# Variants of a minibinder against Bacillus YhjD

Target, YhjD from Bacillus: MPDIRSGTRDLIEKGLFLPMAAAILNRDLEALDSCPFKLKQPYKQLISCSLKLAQKDLSDVRKELRKRKIKIYEAERDEAFTLYICTINGYEEKHRYFNPRIREQVTALLEYYLSLATI

Starting minibinder: NNDGVSADEAESILKEQDDRYVAASRAFAAGEATPDETIAEAEEVLDTLEKLAEKAKNSKNKRVKYYRKRVLGVIREIKLFLKYLRRQQ

Backbone model:
């Protein structure tokens, strides 16, 4: 059985959380058009830049997942946990995450990309 | 005398402790560990991370500040998990 190493777990987690971060950035970018901010452009530029950076890394992550024949999908969700099924070269693994962990990991990605985008 | 923590040390501790926490929470969710066993492991991780956050508190190093922020996020997560686990008893 292939062992889930730190590097492979890191790749799988990026494959799970990075799409969520990108989706949030995209939704927030759209939401800014209707928000009553006095001057929107700096915030739009910040979010747009962050989104582009996240989309680039997501593209790289998806290429690597395909290369390693890793597929990931959500199978079940309840109030406390979400189950993801990860197929690695034909072997199926169950990755059950405590839901607050998902939120914290996505938040960390958002904070990371926002920090890279700004000057 | 140690006035803080290096960025490499902060990164190493965070990675090690996050791995411990994730392994513990996954084992619990899979029915492979009891609430008591999981609480014990999570409390050890929490104690280590809280000490790291305190050591890094006043750092001016950008990398240390980044890792401290990540540590605080994991601390919040573990506290929620401990609260959940204690309700299962």
């Amino acid at each position: 059985m292939p062992d889930i190493r730190s590097g492979t777990r890191d790749l799988i987690e990026k494959g799970l959380f990075l799409p969520m971060a990108a989706a949030i950035l995209n939704r927030d970018l759209e939401a800014l058009d209707s928000c009553p901010f006095k001057l929107k452009q700096p915030y739009k530029q910040l979010i747009s830049c962050s989104l582009k950076l996240a989309q680039k890394d997501l593209s790289d992550v998806r290429k690597e997942l395909r290369k390693r024949k890793i597929k990931i999908y959500e199978a079940e969700r309840d109030e406390a946990f979400t189950l993801y099924i990860c197929t690695i070269n034909g072997y199926e693994e169950k990755h059950r995450y405590f839901n607050p962990r998902i939120r914290e990991q996505v938040t960390a990605l958002l904070e990371y990309y926002l920090s890279l985008a700004t000057i | 005398n140690n006035d803080g923590v290096s960025a490499d040390e902060a990164e190493s501790i965070l990675k090690e402790q996050d791995d411990r926490y994730v392994a513990a929470s996954r084992a619990f969710a899979a029915g492979e560990a009891t609430p008591d066993e999981t609480i014990a492991e999570a409390e050890e991780v929490l104690d280590t991370l809280e000490k790291l956050a305190e050591k890094a508190k006043n750092s001016k190093n950008k990398r240390v500040k980044y890792y401290r922020k990540r540590v605080l996020g994991v601390i919040r997560e573990i506290k929620l998990f401990l609260k959940y686990l204690r309700r299962q008893q």

All structures and outcomes here come from computational prediction, and none has been confirmed by experiment.

## Y21->S and A29->F

With the binder mutations Y21->S and A29->F, the variant ranks far worse than the starting design, which serves as the reference until a variant outranks it. Both positions lie in helix 1. A29 rests against target F81 and R96, while Y21 only grazes target F98 and R101. The variant has no reliably predicted binding mode. Crowding by the phenylalanine is a plausible cause, but removal of the tyrosine ring may also contribute.

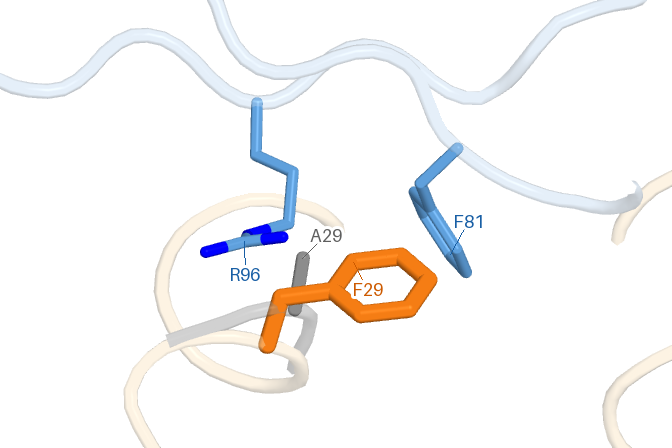
A29->F with the variant laid onto the earlier pose, showing the old side chain in gray, the new one in orange and target F81 and R96 in blue. Dashes in these pictures mark polar contacts in a single prediction; the discussion ignores those that don't recur across predictions.

## R70->I and L80->K

Predicted affinity falls sharply when helix 3 receives R70->I and L80->K. In the reference, L80 lies against target P100, and R70 lightly brushes target Q105 and A108. The variant cannot be placed on the target with confidence. Lysine brings a charge to a nonpolar contact, which may be costly, although its effect cannot be separated from that of the isoleucine.

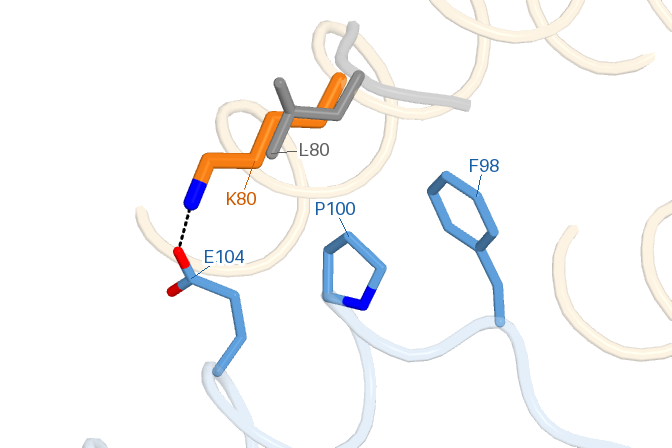
L80->K beside target F98, P100 and E104.

## T38->A and E77->S

The combination of T38->A in helix 2 and E77->S in helix 3 ranks far better and becomes the reference. Position 38 has no persistent target contact in either form. Serine gives up the salt bridge from E77 to target R101 but packs against both R101 and E104, and binder L80 gains contact with target F98. These modest changes do not readily explain so large a gain, and neither mutation can be credited alone.

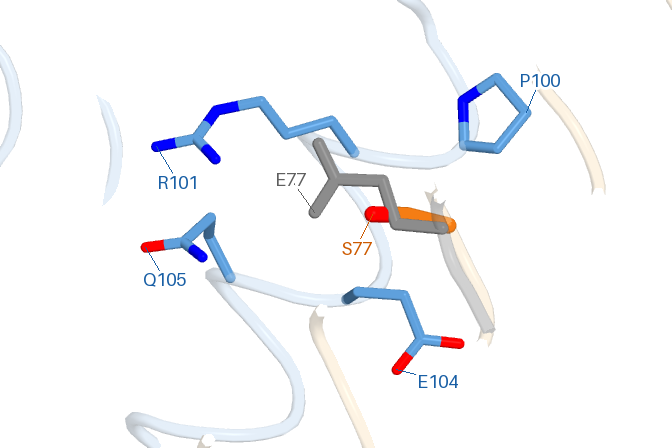
E77->S among target P100, R101, E104 and Q105.

## D18->Y, K69->R and F81->W

Together, D18->Y, K69->R and F81->W in the binder lower predicted affinity greatly. In helix 1, Y18 trades a salt bridge with target R101 for packing against I4, R5 and R101 and hydrogen bonds to R101 and Q105. R69 and W81 contact the target much as their predecessors do. Binder R70 gains a salt bridge to target E104, but V22, R26 and R76 lose their packing against target R9, H95 and E104, respectively. The added bulk may disturb the wider fit.

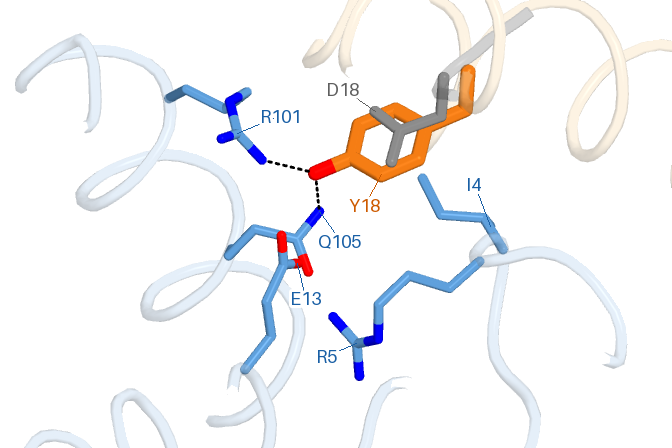
D18->Y with target I4, R5, E13, R101 and Q105.

## Q17->Y, R26->S and S77->E

Predicted affinity rises with Q17->Y, R26->S and S77->E, and all three are carried forward. The restored glutamate regains its salt bridge to target R101 and hydrogen-bonds to Q105. In helix 1, S26 bonds to the backbone of target R96, replacing the arginine's contacts with K94 and H95, while position 17 remains without a stable partner.

Binder A30 now meets target R96 and binder R70 bonds to target Q105, although L80 leaves target F98. Both serine and glutamate at 77 have thus appeared in improved variants, so the accompanying mutations probably matter.

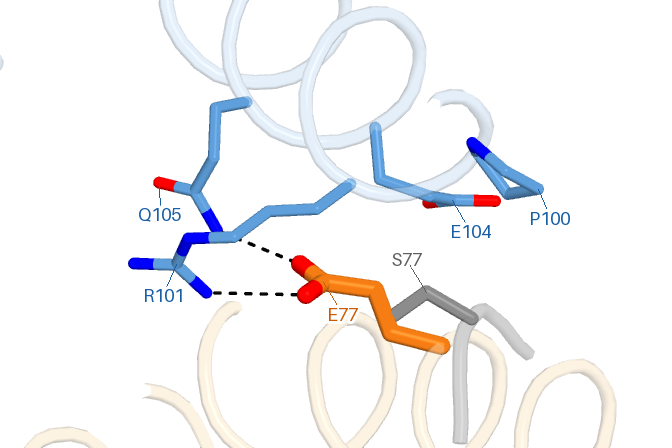
S77->E beside target P100, R101, E104 and Q105.

## K69->H, E77->I and Y84->L

A variant with K69->H, E77->I and Y84->L, all in helix 3, ranks far below the reference. H69 makes a hydrogen bond to target E111 in place of a salt bridge. I77 packs against target F98, P100, R101 and E104 but cannot make glutamate's polar bonds. L84 keeps contact with target F81 and loses A80 and F98. New nonpolar contacts, including some from binder L80 and F81, seem not to compensate for the lost charge pairs and aromatic ring.

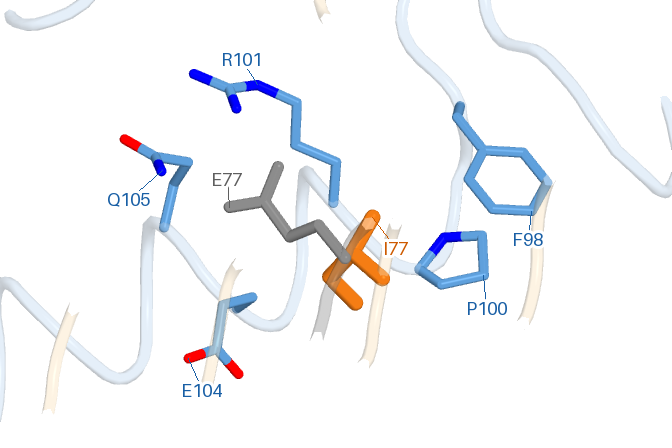
E77->I with target F98, P100, R101, E104 and Q105.

## F28->I, T34->S and E77->D

The mutations F28->I, T34->S and E77->D reduce predicted affinity. I28 still touches target F81, and loop position 34 has no lasting target contact before or after. Aspartate at 77 keeps the charge of glutamate but is one methylene shorter. It loses the salt bridge to target R101 and the hydrogen bond to Q105, and sits near the negative E104. This suggests that an acid here needs enough reach to find its partners.

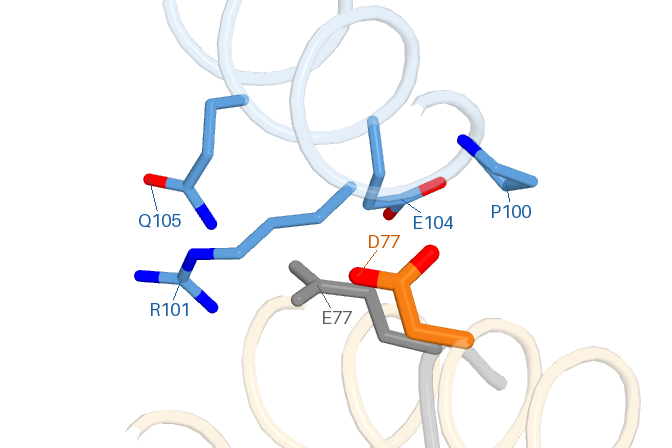
E77->D near target R101, E104 and Q105.

## R70->M and E77->W

Pairing R70->M with E77->W gives a much worse ranking. In the reference, both binder residues hydrogen-bond to target Q105, R70 also lies against target A108, and E77 pairs with target R101. No dependable pose emerges for the variant. Loss of these polar groups and the bulk of the indole ring are possible reasons.

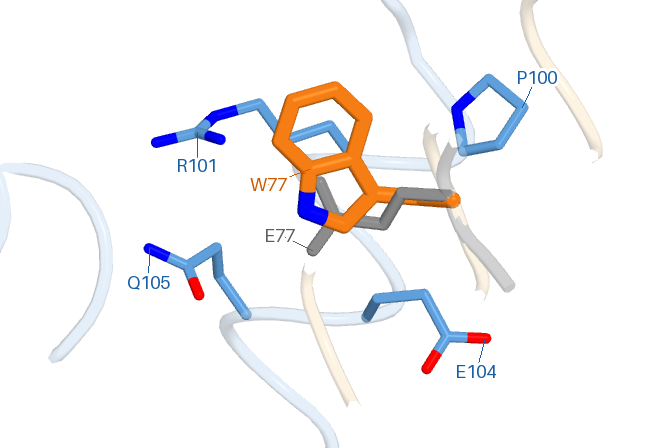
E77->W with target P100, R101, E104 and Q105.

## K15->R and A29->V

Predicted affinity drops steeply with K15->R and A29->V in helix 1. Whereas K15 has no consistent partner, R15 lies against target R5, bringing like charges together. V29 retains alanine's contacts with target F81 and R96, but the binder shifts. Its S26 loses the backbone bond to target R96, and its F28 leaves target F81. Charge repulsion, a branched side chain in a tight space, or both could be responsible.

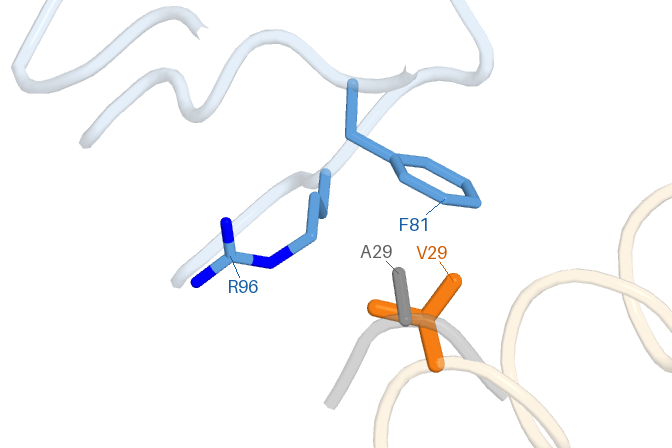
A29->V beside target F81 and R96.

## D18->Y and R76->K

The variant carrying D18->Y and R76->K ranks far worse. In the reference, D18 forms a salt bridge with target R101 despite lying near the acidic E13, and R76 both packs and pairs with target E104. The new complex is too uncertain for its contacts to be read. Tyrosine at 18 has now appeared in two large losses, though never as the only mutation.

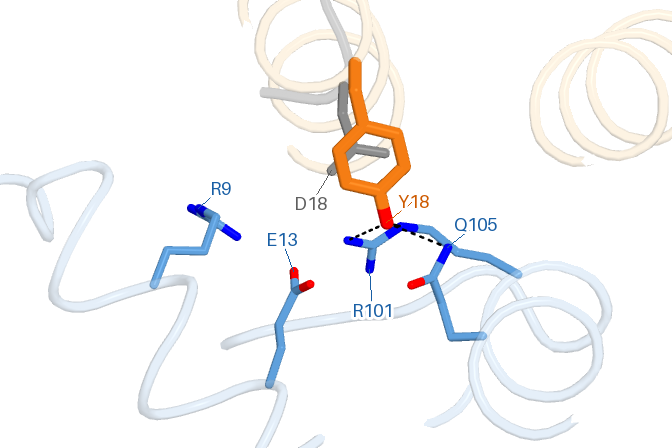
D18->Y among target R9, E13, R101 and Q105.

## G73->N and E77->F

With G73->N and E77->F, one turn apart in helix 3, predicted affinity falls a long way. G73 skims target E104 in the reference, next to the bonds that E77 makes with target R101 and Q105. The prediction settles on no trustworthy arrangement for the variant. The larger side chains may crowd this patch, and phenylalanine cannot supply the carboxylate's bonds.

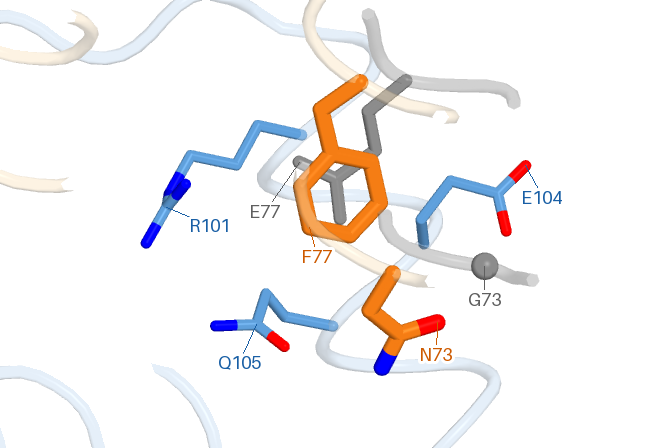
E77->F and G73->N with target R101, E104 and Q105.

## D18->L, A29->L and V74->L

Introducing D18->L, A29->L and V74->L makes the design rank much worse. L18 loses the salt bridge to target R101 and, like L74, only brushes that residue. L29 extends its contacts to target Y97. The pose moves, and although binder L80 gains target F98, helix 1 loses the links from D19, V22 and S26 to target R9, R101 and R96, respectively. The leucines appear to unseat this helix from a largely polar surface.

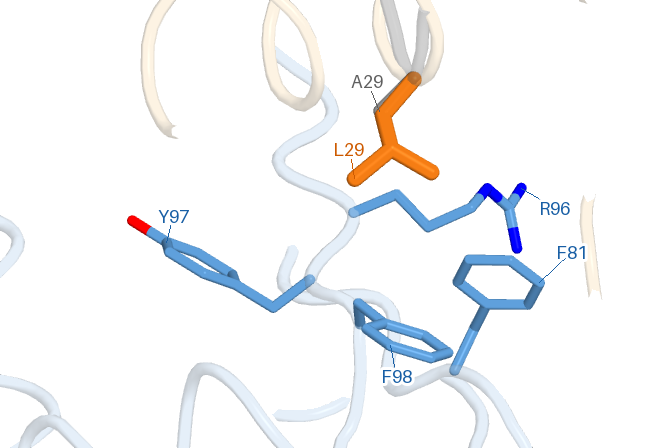
A29->L near target F81, R96, Y97 and F98, with the old binder laid onto the new pose.

## A29->L and R70->M

A large fall in predicted affinity follows A29->L and R70->M. L29 reaches target Y97 and F98 as well as F81 and R96, but neighbouring binder F28 comes away from target F81. M70 touches target I4, abandoning the arginine's contacts with Q105 and A108. The F28 contact is also lost in the valine variant, which hints that extra bulk at 29 props the helix away from the target.

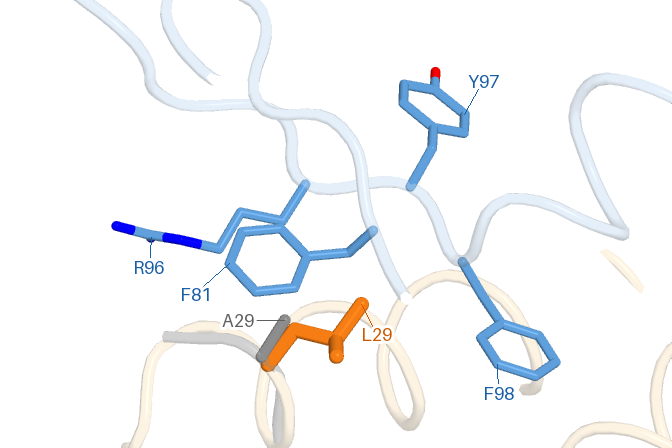
A29->L with target F81, R96, Y97 and F98.

## D19->E, G73->A and R76->K

The set D19->E, G73->A and R76->K ranks far worse than the reference. The salt bridges from position 19 to target R9 and from 76 to target E104 both dwindle to glancing contacts. A73 finds no regular partner, and binder R70 lets go of target Q105 and A108. Every charge is conserved, so side-chain length and shape probably account for the loss.

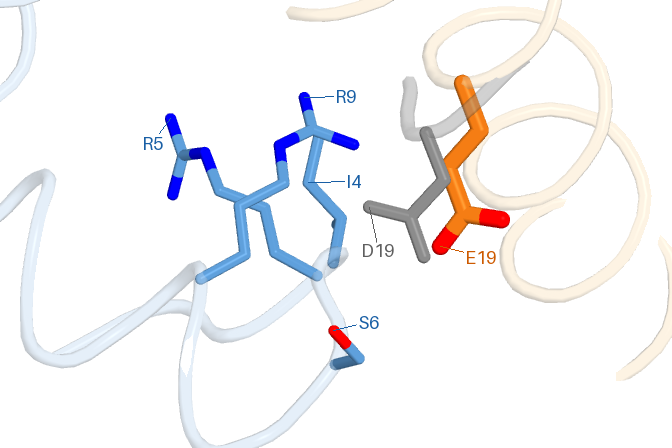
D19->E beside target I4, R5, S6 and R9.

## D18->Q and S26->Q

With D18->Q and S26->Q in helix 1, the variant ranks better and takes over as the reference. Neutral Q18 avoids aspartate's proximity in charge to target E13, hydrogen-bonds to R101 and the backbone of I4, and packs against R5 and R101. Q26 rests against target R96 instead of bonding to its backbone.

Binder A30 loses target R96, but L14 gains target I4, and K15 gains target D3 and I4. Closer engagement of the target's N-terminal loop may explain the improvement, though the two mutations are not tested separately.

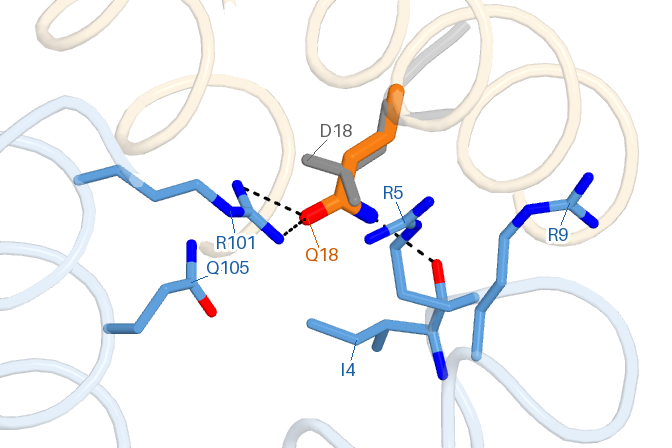
D18->Q among target I4, R5, R9, R101 and Q105.

## Y21->H, Y66->R and R70->L

Predicted affinity declines with Y21->H, Y66->R and R70->L. In helix 3, Y66 lies against target P2 and Y112, and arginine keeps neither contact. L70 merely grazes target A108, without the packing on I4 or the bond to Q105 that R70 provides. Position 21 stays marginal, while binder K15 and Q18 lose some contact with the target's N-terminal loop. A looser hold on that loop is a likely contributor.

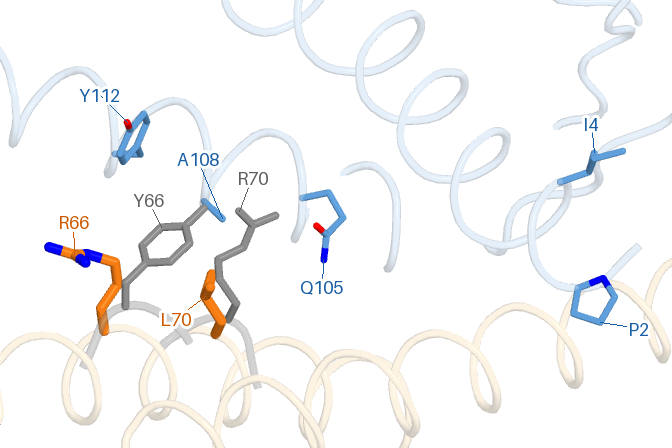
R70->L and Y66->R with target P2, I4, Q105, A108 and Y112.

## Q18->D and E77->S

The variant with Q18->D and E77->S ranks worse. D18 forms salt bridges with target R9 and R101, but the backbone bond to I4 disappears, as does the packing of binder L14 and K15 around target D3 and I4. S77 touches target R101 without glutamate's polar bonds. Since serine at 77 belongs to an earlier large gain, it cannot be called harmful in every setting.

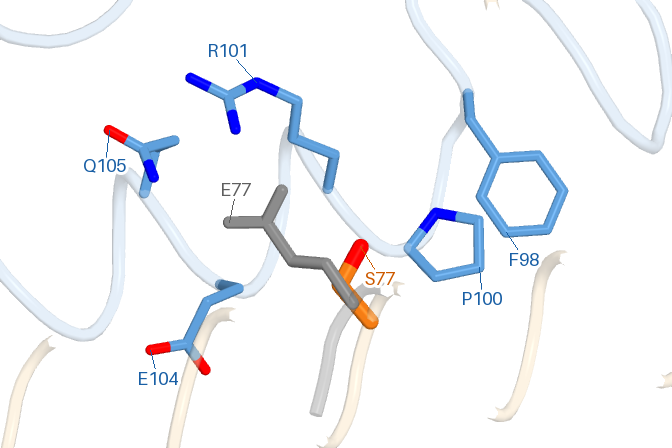
E77->S near target F98, P100, R101, E104 and Q105.

## R70->L and R76->Y

Replacing two helix 3 arginines through R70->L and R76->Y lowers predicted affinity. L70 keeps contact with target I4 but loses Q105 and A108, and Y76 leans on target E104 with no charge to pair with it. Across the interface, binder Q18 leaves target R5, and binder D19 loses its bonds to target R5 and the S6 backbone. Packing alone seems a poor substitute for the arginines' polar interactions.

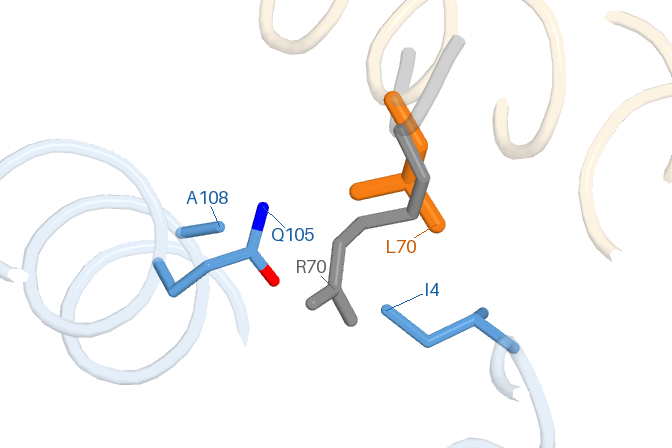
R70->L beside target I4, Q105 and A108.

## The final design

The best design is the variant made with D18->Q and S26->Q. It differs from the start by Q17->Y, D18->Q, R26->Q and T38->A, ranks far better than the start, and has a confidently predicted interface.

Final sequence: NNDGVSADEAESILKEYQDRYVAASQAFAAGEATPDEAIAEAEEVLDTLEKLAEKAKNSKNKRVKYYRKRVLGVIREIKLFLKYLRRQQ

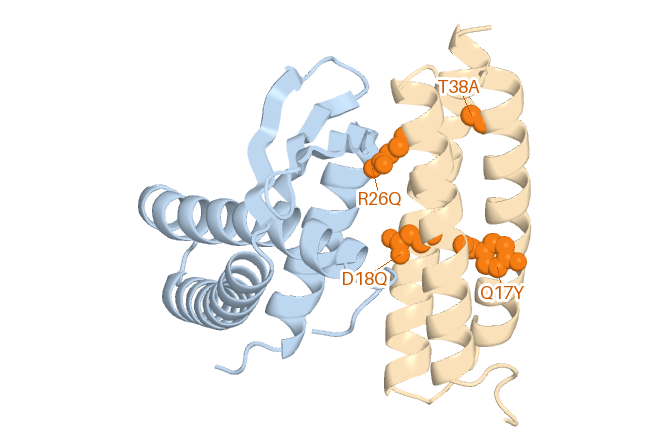
The whole final complex, with the target in pale blue, the binder in pale orange and side chains that differ from the start as orange spheres.

## What the target wants from a binder

The predictions favor an interface carried by helices 1 and 3. Because every variant combines mutations, preferences at single positions remain inferences.

On helix 1, glutamine at 18 bridges target R101 and the I4 backbone, while aspartate at 19 pairs with target R5 and R9. Binder L14, K15 and V22 add packing along the target's N-terminal loop. Further on, Q26, F28 and a small alanine at 29 fit against target F81 and R96.

On helix 3, the favored charges complement the target's: K69 meets target E111, R76 meets target E104, and E77 meets target R101, although serine at 77 also occurs in a highly ranked variant. Binder R70 bonds to target Q105, and Y66 covers target P2 and Y112. Nonpolar and aromatic side chains at binder 80, 81 and 84 cover target P100, F98 and F81.

The predictions disfavor the variants that enlarge position 29, put tyrosine or leucine at 18, make 70 or 77 hydrophobic, or put lysine at 80. Even swaps that preserve charge at 19, 76 and 77 accompany losses, so each charged side chain appears to need suitable reach and shape as well as the appropriate sign.